# A minibinder against a Gordonia hirsuta transglutaminase-like protein

The starting design was a helical minibinder of 71 residues, set against a transglutaminase-like domain-containing protein from Gordonia hirsuta. All structures and binding effects were computed rather than measured.

Target: MLEPMPNSESPYTESAALLTSPPRPDSTEPTWFLDSDDPAIVEFAERVIADAGARTDRQKAVALFEAVRDDWRYDPYSITDQSERFRASAVLASEANWCVPKSVLLTAACRAAGIPAGVGFSDVRNHLQSEKLQALMGTDLFVYHGYSVIWLDGAWRKASPAFNRELCERFGTKMLEFDGESDALMHPYDVAGNRHMEYVRGHGSYDDLPFGQMITAIRQAYGPAVTAGVDGVVDQAFHG

Starting binder: MSPLDFFEELLKFIKENSDTRKDLISSLFIAHKLTTSEKRKAKKKGNEEEEKEYEEMREIFRDVLQFLFFL

Computed backbone of the complex, before any changes:
């Protein structure tokens, strides 16, 4: 039920800093979005790590990735402009979400485990098989695709926990696996070996969620209805 | 308006607003949100049959958008 604060009283920092190599201490600390000190986040991370028998940071990150990927169904209609719903604790309490909030949850869980982590963004192009669909759909279908960026073994590793197992099975696409050594981003090819996804342009990796920048980009790409609430979508049917 | 009539109006709306990828995606989001509003009205009235029908429509729109984003 929380409404966003006015800009002068926003509960989150307006700008997000880029990650550094090596990480700054900030990259293991909580933020308003990455509320890694929330008891529910701490408990979630500890439970997942314990259940996996994970001992190293790599093993912990892999276990957390798998849990976030599969325990929250991907639902693009969960996109919203309500900043509170992007807090890691709010995502943890949800039943379904999309790439950005799921990445916020994974990042916060990694930080709760003492692993430096942030959030990165890229535009991804879907390579369609049909000439008619390609002409209609154009390019840059998936604007501001969000993923976690996790510090493991002296390097930042990108890991997108967006697409859960059930979704991938239903649409015949490869699941992303994360081994903590190589980036786990969308595959350029589907299970049949056809071109699938191409990372076109990066928007940086940050130690917090650059919320305003992201929301503006999404509205520009898909129109205002994508982020608007149900009540804000105008149609005579609401008043009949 | 019956749920079927409502669905047919939404399909017409989507068809008329799908000249570009942006228009198609925007119209799918609008249709899903309008359907969510109808589901809420049916629930408030205690009309479980209509509530289930609107939920099925929401699932259809979800699958279509997931197909477009995922594939």
């Amino acid at each position: 039920m929380l409404e966003p604060m006015p800009n002068s009283e926003s509960p989150y920092t307006e700008s997000a800093a880029l990650l550094t190599s090596p990480p700054r201490p900030d990259s293991t600390e909580p933020t308003w979005f990455l509320d890694s000190d929330d008891p529910a986040i701490v408990e979630f991370a500890e439970r997942v790590i314990a259940d996996a028998g994970a001992r190293t940071d790599r093993q912990k990150a892999v276990a957390l990735f798998e849990a976030v990927r599969d325990d929250w169904r991907y639902d693009p209609y969960s996109i919203t402009d309500q900043s509170e719903r992007f807090r890691a604790s709010a995502v943890l309490a949800s039943e379904a979400n999309w790439c950005v909030p799921k990445s916020v949850l994974l990042t916060a869980a990694c930080r709760a485990a003492g692993i430096p982590a942030g959030v990165g963004f890229s535009d991804v192009r879907n390579h369609l098989q049909s000439e008619k669909l390609q002409a209609l759909m154009g390019t840059d279908l998936f604007v501001y695709h969000g993923y976690s960026v996790i510090w493991l073994d002296g390097a930042w590793r990108k890991a997108s926990p967006a697409f859960n197992r059930e979704l991938c099975e239903r649409f015949g696409t490869k699941m992303l696996e994360f081994d903590g050594e190589s980036d786990a981003l969308m595959h350029p090819y589907d299970v049949a070996g056809n071109r699938h996804m191409e990372y076109v342009r990066g928007h940086g990796s940050y130690d917090d969620l650059p919320f305003g920048q992201m929301i503006t980009a999404i509205r520009q790409a898909y129109g205002p209805a994508v982020t608007a609430g149900v009540d804000g979508v105008v149609d005579q049917a609401f008043h009949g | 308006m019956s749920p079927l009539d409502f669905f047919e109006e939404l399909l017409k709306f989507i068809k008329e607003n799908s000249d570009t990828r942006k228009d198609l995606i925007s119209s799918l989001f609008i249709a899903h949100k309008l359907t969510t509003s109808e589901k809420r009205k049916a629930k408030k009235k205690g009309n479980e049959e209509e509530e289930k029908e609107y939920e099925e429509m929401r699932e259809i729109f979800r699958d279509v958008l997931q197909f477009l984003f995922f594939l």

The binder's second helix ran from target M137 past Y222 to V230, with binder K33 hydrogen bonding to the target backbone at A225, V226 and A228. Its third helix lay across target P76, Y77 and F171, and its short tail reached target F163 and N126. Each round made substitutions in the template, the best design up to that point.

## Round 1: R21Q and L68I

The call for R21Q with L68I was that predicted binding went up. On the second helix, Q21 kept the arginine's contact with target M137, added a backbone hydrogen bond to it, and met T139 and F142 in place of D140 and L141. On the third helix, I68 reached target L133 as well as M137. Both may have suited this largely nonpolar patch, though neither was tested alone. The pair entered the template.

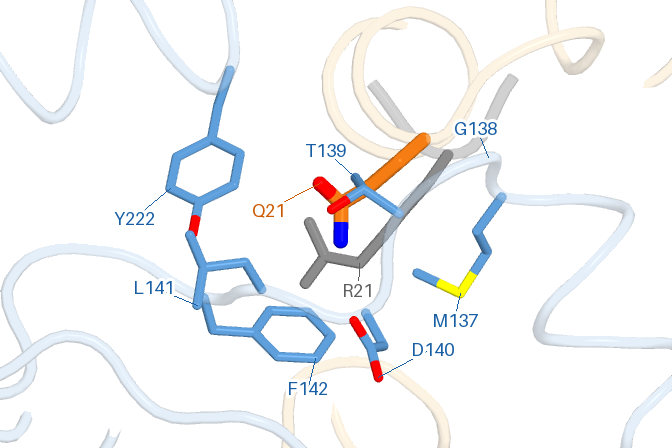
R21Q near target M137, T139 and F142, with the old side chain gray, the new one orange and target residues blue. In every panel, a dashed line is a polar contact in that particular model; the text counts only contacts that most of the models share.

## Round 2: K22I and F67Q

The effect of K22I and F67Q on modelled binding was strongly detrimental. Binder I22 still lay against target A221 and Y222, and binder Q67 against target F171. With those partners unchanged, the contacts did not explain the loss. The template was retained.

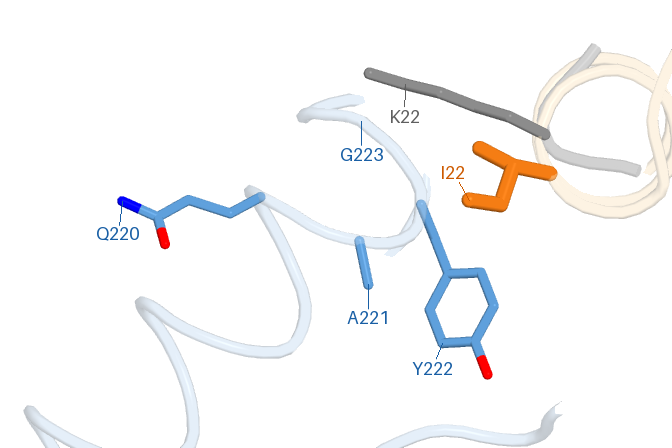
K22I beside target Q220, A221 and Y222.

## Round 3: Q21Y and R40Y

Within the binder, Q21Y and R40Y decreased predicted affinity, and neither was kept. Y21 gave up the backbone bond to target M137 and the contacts with T139 and F142. At the far end of the second helix, Y40 lost the arginine's hold on target V230. The rigid rings may have fitted less readily than the flexible side chains they replaced.

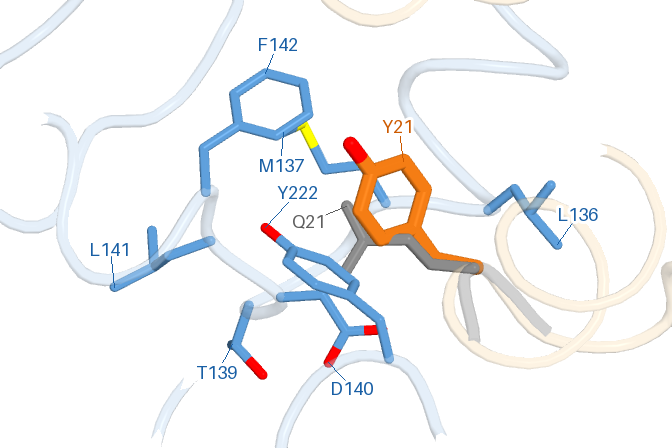
Q21Y with target M137, D140 and F142.

## Round 4: L28R and E59F

For L28R with E59F, computed binding was sharply down, so the template stood. Binder L28 had only grazed target Y77, whereas R28 made a backbone hydrogen bond to it. Position 59, on the third helix, had no stable partner in either form. Binder F29, F61 and I68 lost contact with target I79, Y77 and L133, respectively, suggesting that disturbed packing outweighed the new bond.

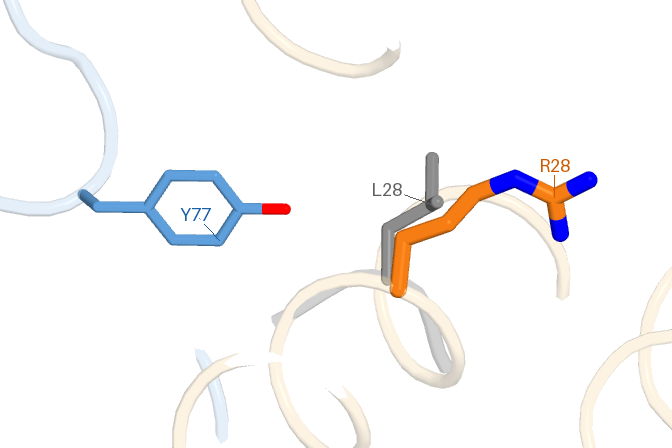
L28R next to target Y77.

## Round 5: K33R and F61W

The predicted effect of K33R and F61W on binding was unfavorable. R33 kept hydrogen bonds to the target backbone at V226 and A228, exchanging A225 for Y77 and I79. W61 engaged target Y77 as the phenylalanine had. The wider bonding network brought no net benefit, for reasons the contacts left unclear, and both substitutions were dropped.

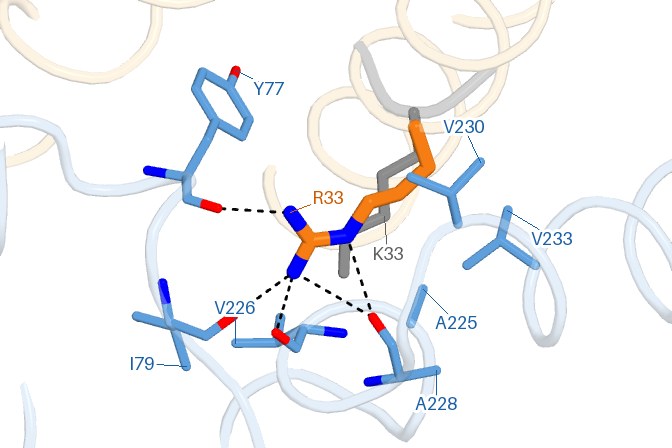
K33R among target Y77, I79, A225, V226 and A228.

## Round 6: S18H and S26R

Together, S18H and S26R greatly decreased the binder's expected affinity and were discarded. In the loop before the second helix, H18 brushed target L136 much as serine had. R26 turned a glancing contact with target Y222 into a full one, while binder F69 lost that same ring. The long arginine may have competed with the tail for space.

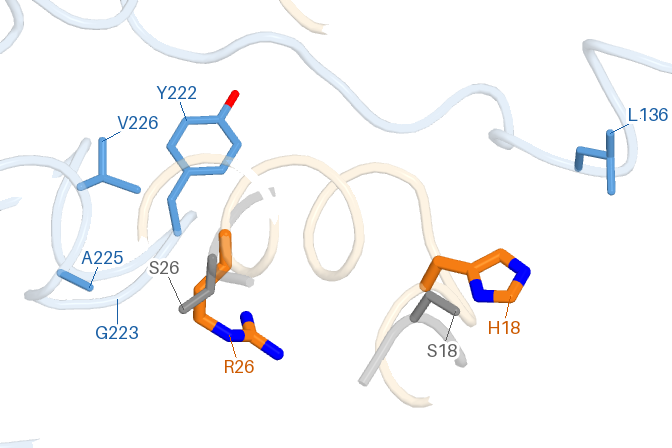
S26R and S18H with target Y222, A225 and L136.

## Round 7: S37Y, L65I and F70P

The call for S37Y, L65I and F70P was that modelled binding rose. On the second helix, Y37 rested on target V234, which serine had scarcely reached, while I65 preserved the leucine's contacts with target P76 and Y77.

The tail changed most. Where F70 had met target F163, L167 and T173, P70 met F142 and M197. Its neighbors gained backbone hydrogen bonds, F69 to target Y74 and L71 to target C99. Proline restricts the backbone and may have favored this path, although its contribution was not isolated. All three substitutions were carried forward.

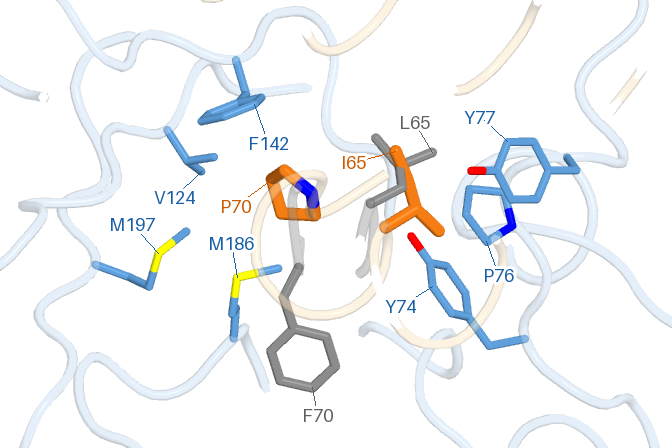
F70P and L65I with target P76, Y77, F142 and M197.

## Round 8: Q66T and F67A

The effect of Q66T and F67A on computed binding was about neutral. T66 retained the glutamine's contacts with target Y74, L167 and F171, while A67 only skimmed F171, on which the phenylalanine had rested. The ring at binder position 67 thus appeared dispensable in this setting. The template did not change.

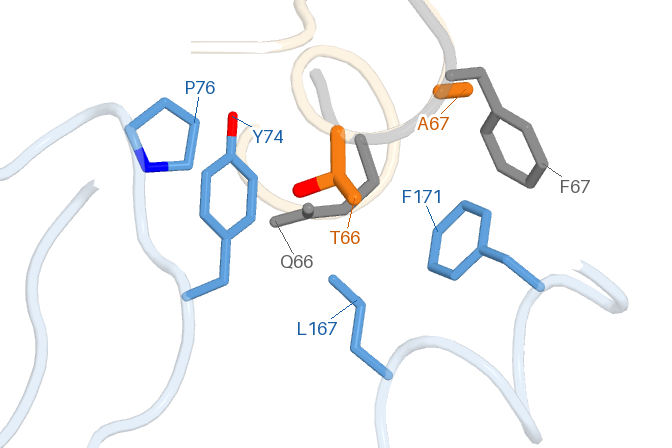
Q66T and F67A near target Y74, L167 and F171.

## Round 9: Q21D and F69I

Within the binder, Q21D and F69I markedly lowered predicted affinity and were not adopted. D21 bonded to the backbone of target T139 but left F142. In the tail, I69 kept only target F142, losing P76, I79, Y222 and the backbone bond to Y74. Isoleucine probably could not span the space the ring had filled, and a charge beside target M137 may have added a cost.

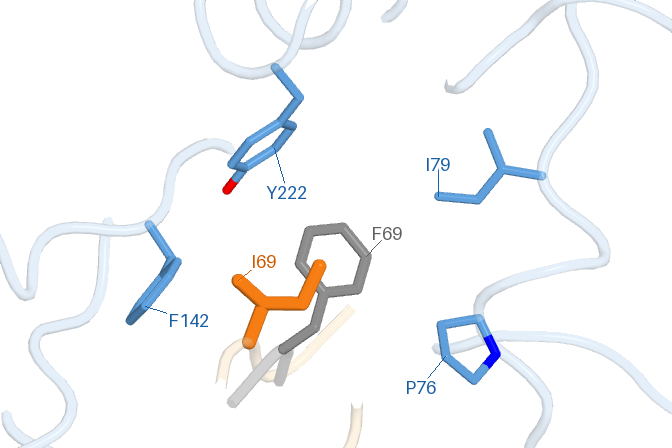
F69I among target P76, I79, F142 and Y222.

## Round 10: Y37F, E59R and F67D

For Y37F, E59R and F67D, expected binding was essentially flat, leaving the template in place. F37 covered target V234 as tyrosine had, suggesting little need for the hydroxyl. Binder position 59 still had no lasting target contact after its charge was reversed, and even aspartate at 67 remained against target F171.

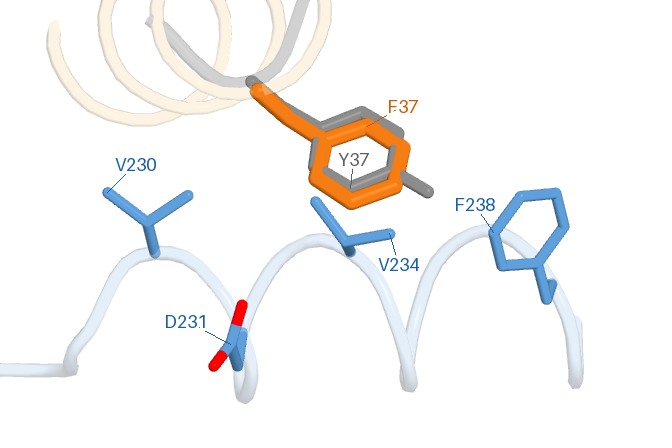
Y37F near target V230, V234 and F238.

## Round 11: I25F and Q66I

The modelled effect of I25F and Q66I on binding was severely detrimental, and the pair was set aside. On the second helix, F25 kept target Y222 but traded F142 for V226. I66 added target P76 to the glutamine's partners. Meanwhile, hydrogen bonds from binder K33 to target V226 and from binder F69 to target Y74 disappeared. The reshaped packing may have pushed these polar groups out of alignment.

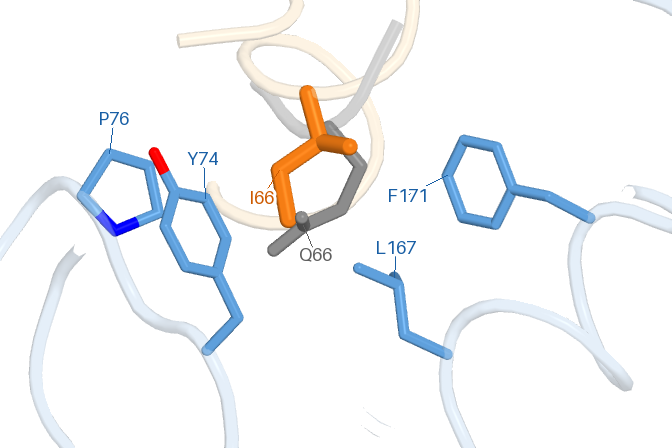
Q66I with target Y74, P76, L167 and F171.

## Round 12: T36I, F61I and D63Q

The T36I, F61I and D63Q substitutions greatly reduced computed affinity, and none was retained. I36 touched target V230 as threonine had. On the third helix, however, I61 lost both the packing and the backbone bond to target Y77, while neutral Q63 lost the salt bridge to target R170 and the contact with F171. Either change could have loosened this helix.

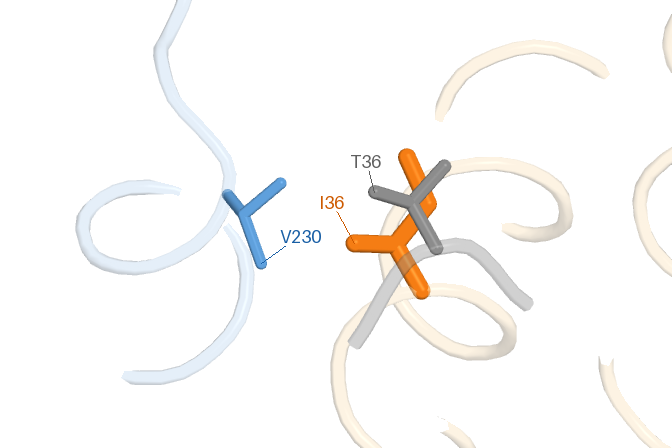
T36I beside target V230.

## Round 13: T20N and R62Y

The call for T20N with R62Y was that predicted binding was up. Loop residue N20 lightly touched target L136 and M137, where threonine had no regular partner, and neighboring Q21 regained its backbone bond to target M137.

Binder R62 had leaned on target Y77 and formed a salt bridge with D75, but sat near the like charge of target R73. Y62 instead bonded to the target backbone at Y74 and lay against D75 and L167. Relief of repulsion plausibly helped, alongside the new contacts. Both substitutions joined the template.

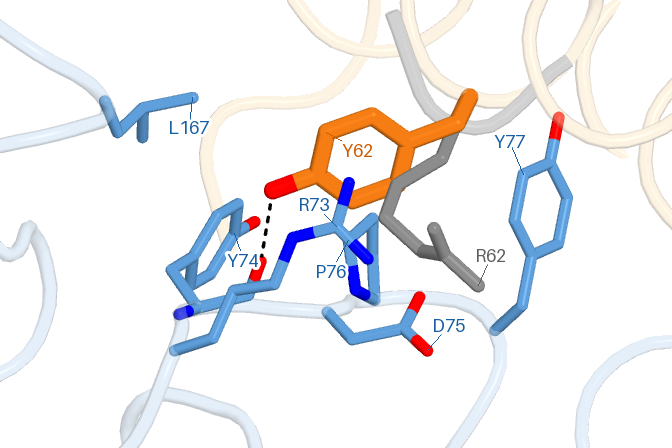
R62Y among target R73, Y74, D75 and L167.

## Round 14: F29W and Q66E

The effect of F29W and Q66E on expected binding was strongly unfavorable, so the template held. Midway along the second helix, W29 left target I79, reached A225 and bonded to the V226 backbone. Binder K33 lost its bonds to target A225 and V226, as though displaced by the larger ring. E66 added target P76 but placed a charge beside nonpolar L167 and F171, another possible penalty.

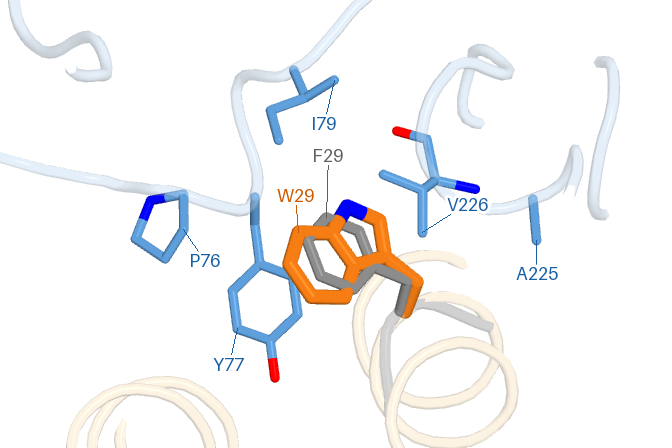
F29W with target Y77, I79, A225 and V226.

## Round 15: K22L and Y62Q

Within the binder, K22L and Y62Q sharply decreased modelled affinity and were dropped. L22 stayed against target A221 and Y222 but could not supply the lysine's hydrogen bond to the Q220 backbone. Q62 bonded to target D75 and touched Y77, abandoning Y74 and L167. Binder F61 also lost its packing against target Y77.

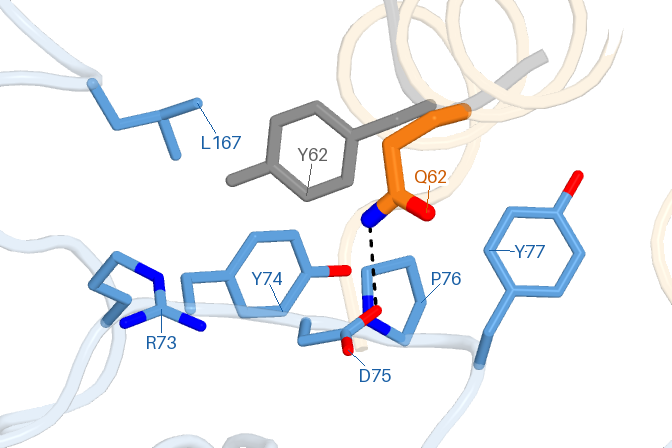
Y62Q near target Y74, D75, Y77 and L167.

## Round 16: Q21N, L28A and F29L

For Q21N, L28A and F29L, predicted binding was far down. The shorter N21 kept the backbone bond to target M137 but exchanged T139, L141 and F142 for D140. A28, like leucine, hardly met target Y77, and L29 lost target P76. Binder K22 and K33 also shed hydrogen bonds, suggesting that the smaller side chains reseated the helix. The template was unchanged.

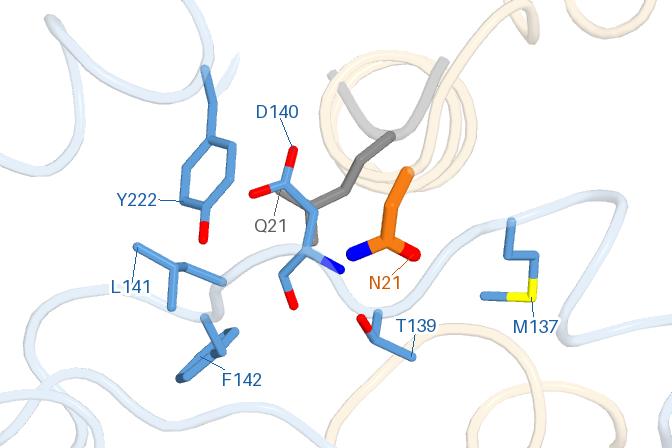
Q21N with target M137, T139, D140 and F142.

## Round 17: S18N and F67I

The computed effect of S18N and F67I on binding was roughly neutral, and neither was carried forward. N18 remained at the fringe of target L136, and I67 took over the ring's contact with target F171. As with alanine and aspartate, binder position 67 appeared tolerant.

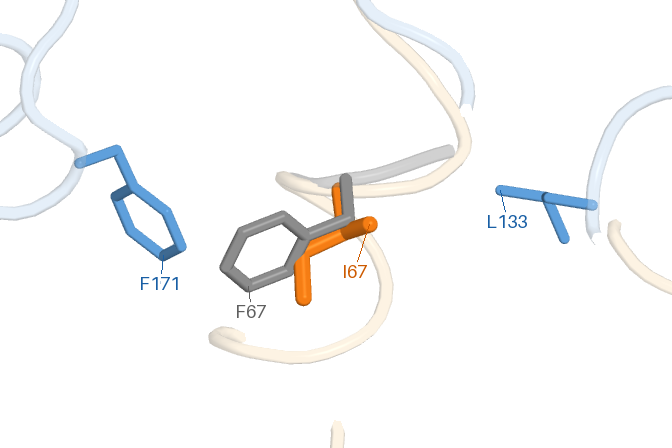
F67I near target L133 and F171.

## Round 18: E38Q and Y62Q

Together, E38Q and Y62Q greatly lowered the binder's predicted affinity and were not kept. Position 38, on the second helix, had no persistent target contact before or after. Q62 again traded target Y74 and L167 for Y77 and a bond to D75, while binder I25, F29 and F61 lost packing contacts. The same pattern in round 15 pointed toward Y62Q, although it was never tested alone.

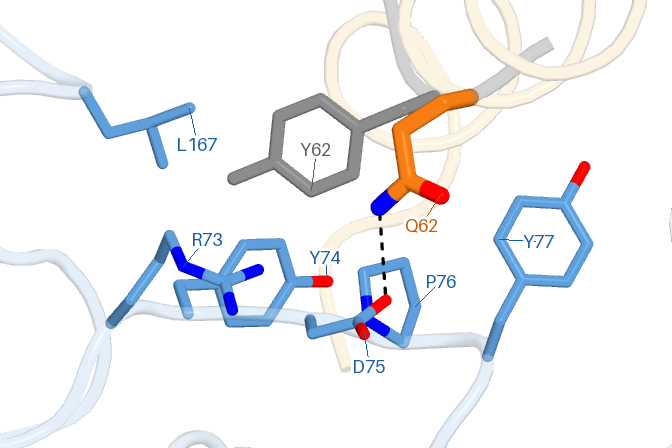
Y62Q with target R73, Y74, D75 and L167.

## The final design

The best design came from round 13 and carried T20N, R21Q, S37Y, R62Y, L65I, L68I and F70P. Its interface was modelled with confidence, and it was predicted to bind far better than the starting design.

Final binder: MSPLDFFEELLKFIKENSDNQKDLISSLFIAHKLTTYEKRKAKKKGNEEEEKEYEEMREIFYDVIQFIFPL

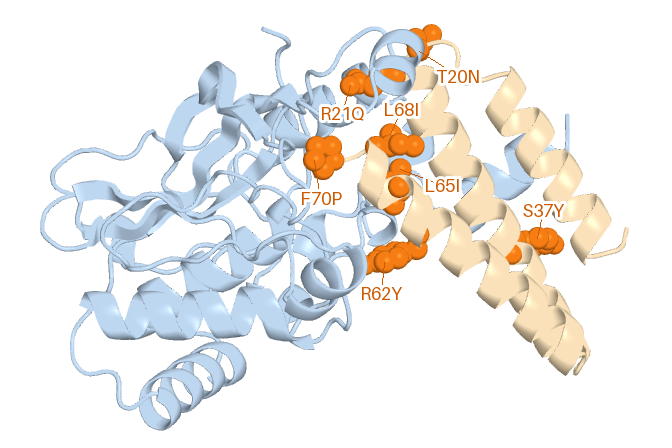
The final complex, with the target pale blue, the binder pale orange and side chains that differ from the start as orange spheres.

## What the target wants from a binder

Because substitutions came in groups, individual preferences remained inferences. On the binder's second helix, the predictions favored glutamine at 21 beside target M137 and F142, and lysines at 22 and 33 donating hydrogen bonds to the target backbone. Between them, size appeared to matter, with isoleucine at 25 and phenylalanine at 29 preferred.

On the third helix, they favored phenylalanine at 61 against target Y77, uncharged tyrosine at 62 near target R73 and Y74, and aspartate at 63 opposite target R170. Isoleucines at 65 and 68 led into a tail with phenylalanine at 69 and proline at 70. Either tyrosine or phenylalanine served at binder position 37, and position 67 accepted varied side chains once that proline was present.

The predictions disfavored designs with added bulk at binder positions 25, 26 or 29, arginine at 28 or 33, aliphatic replacements for K22, or loss of the rings at 29, 61, 62 or 69. New contacts were generally a poor trade when they disturbed this aromatic packing or the lysines' bonds to the target backbone.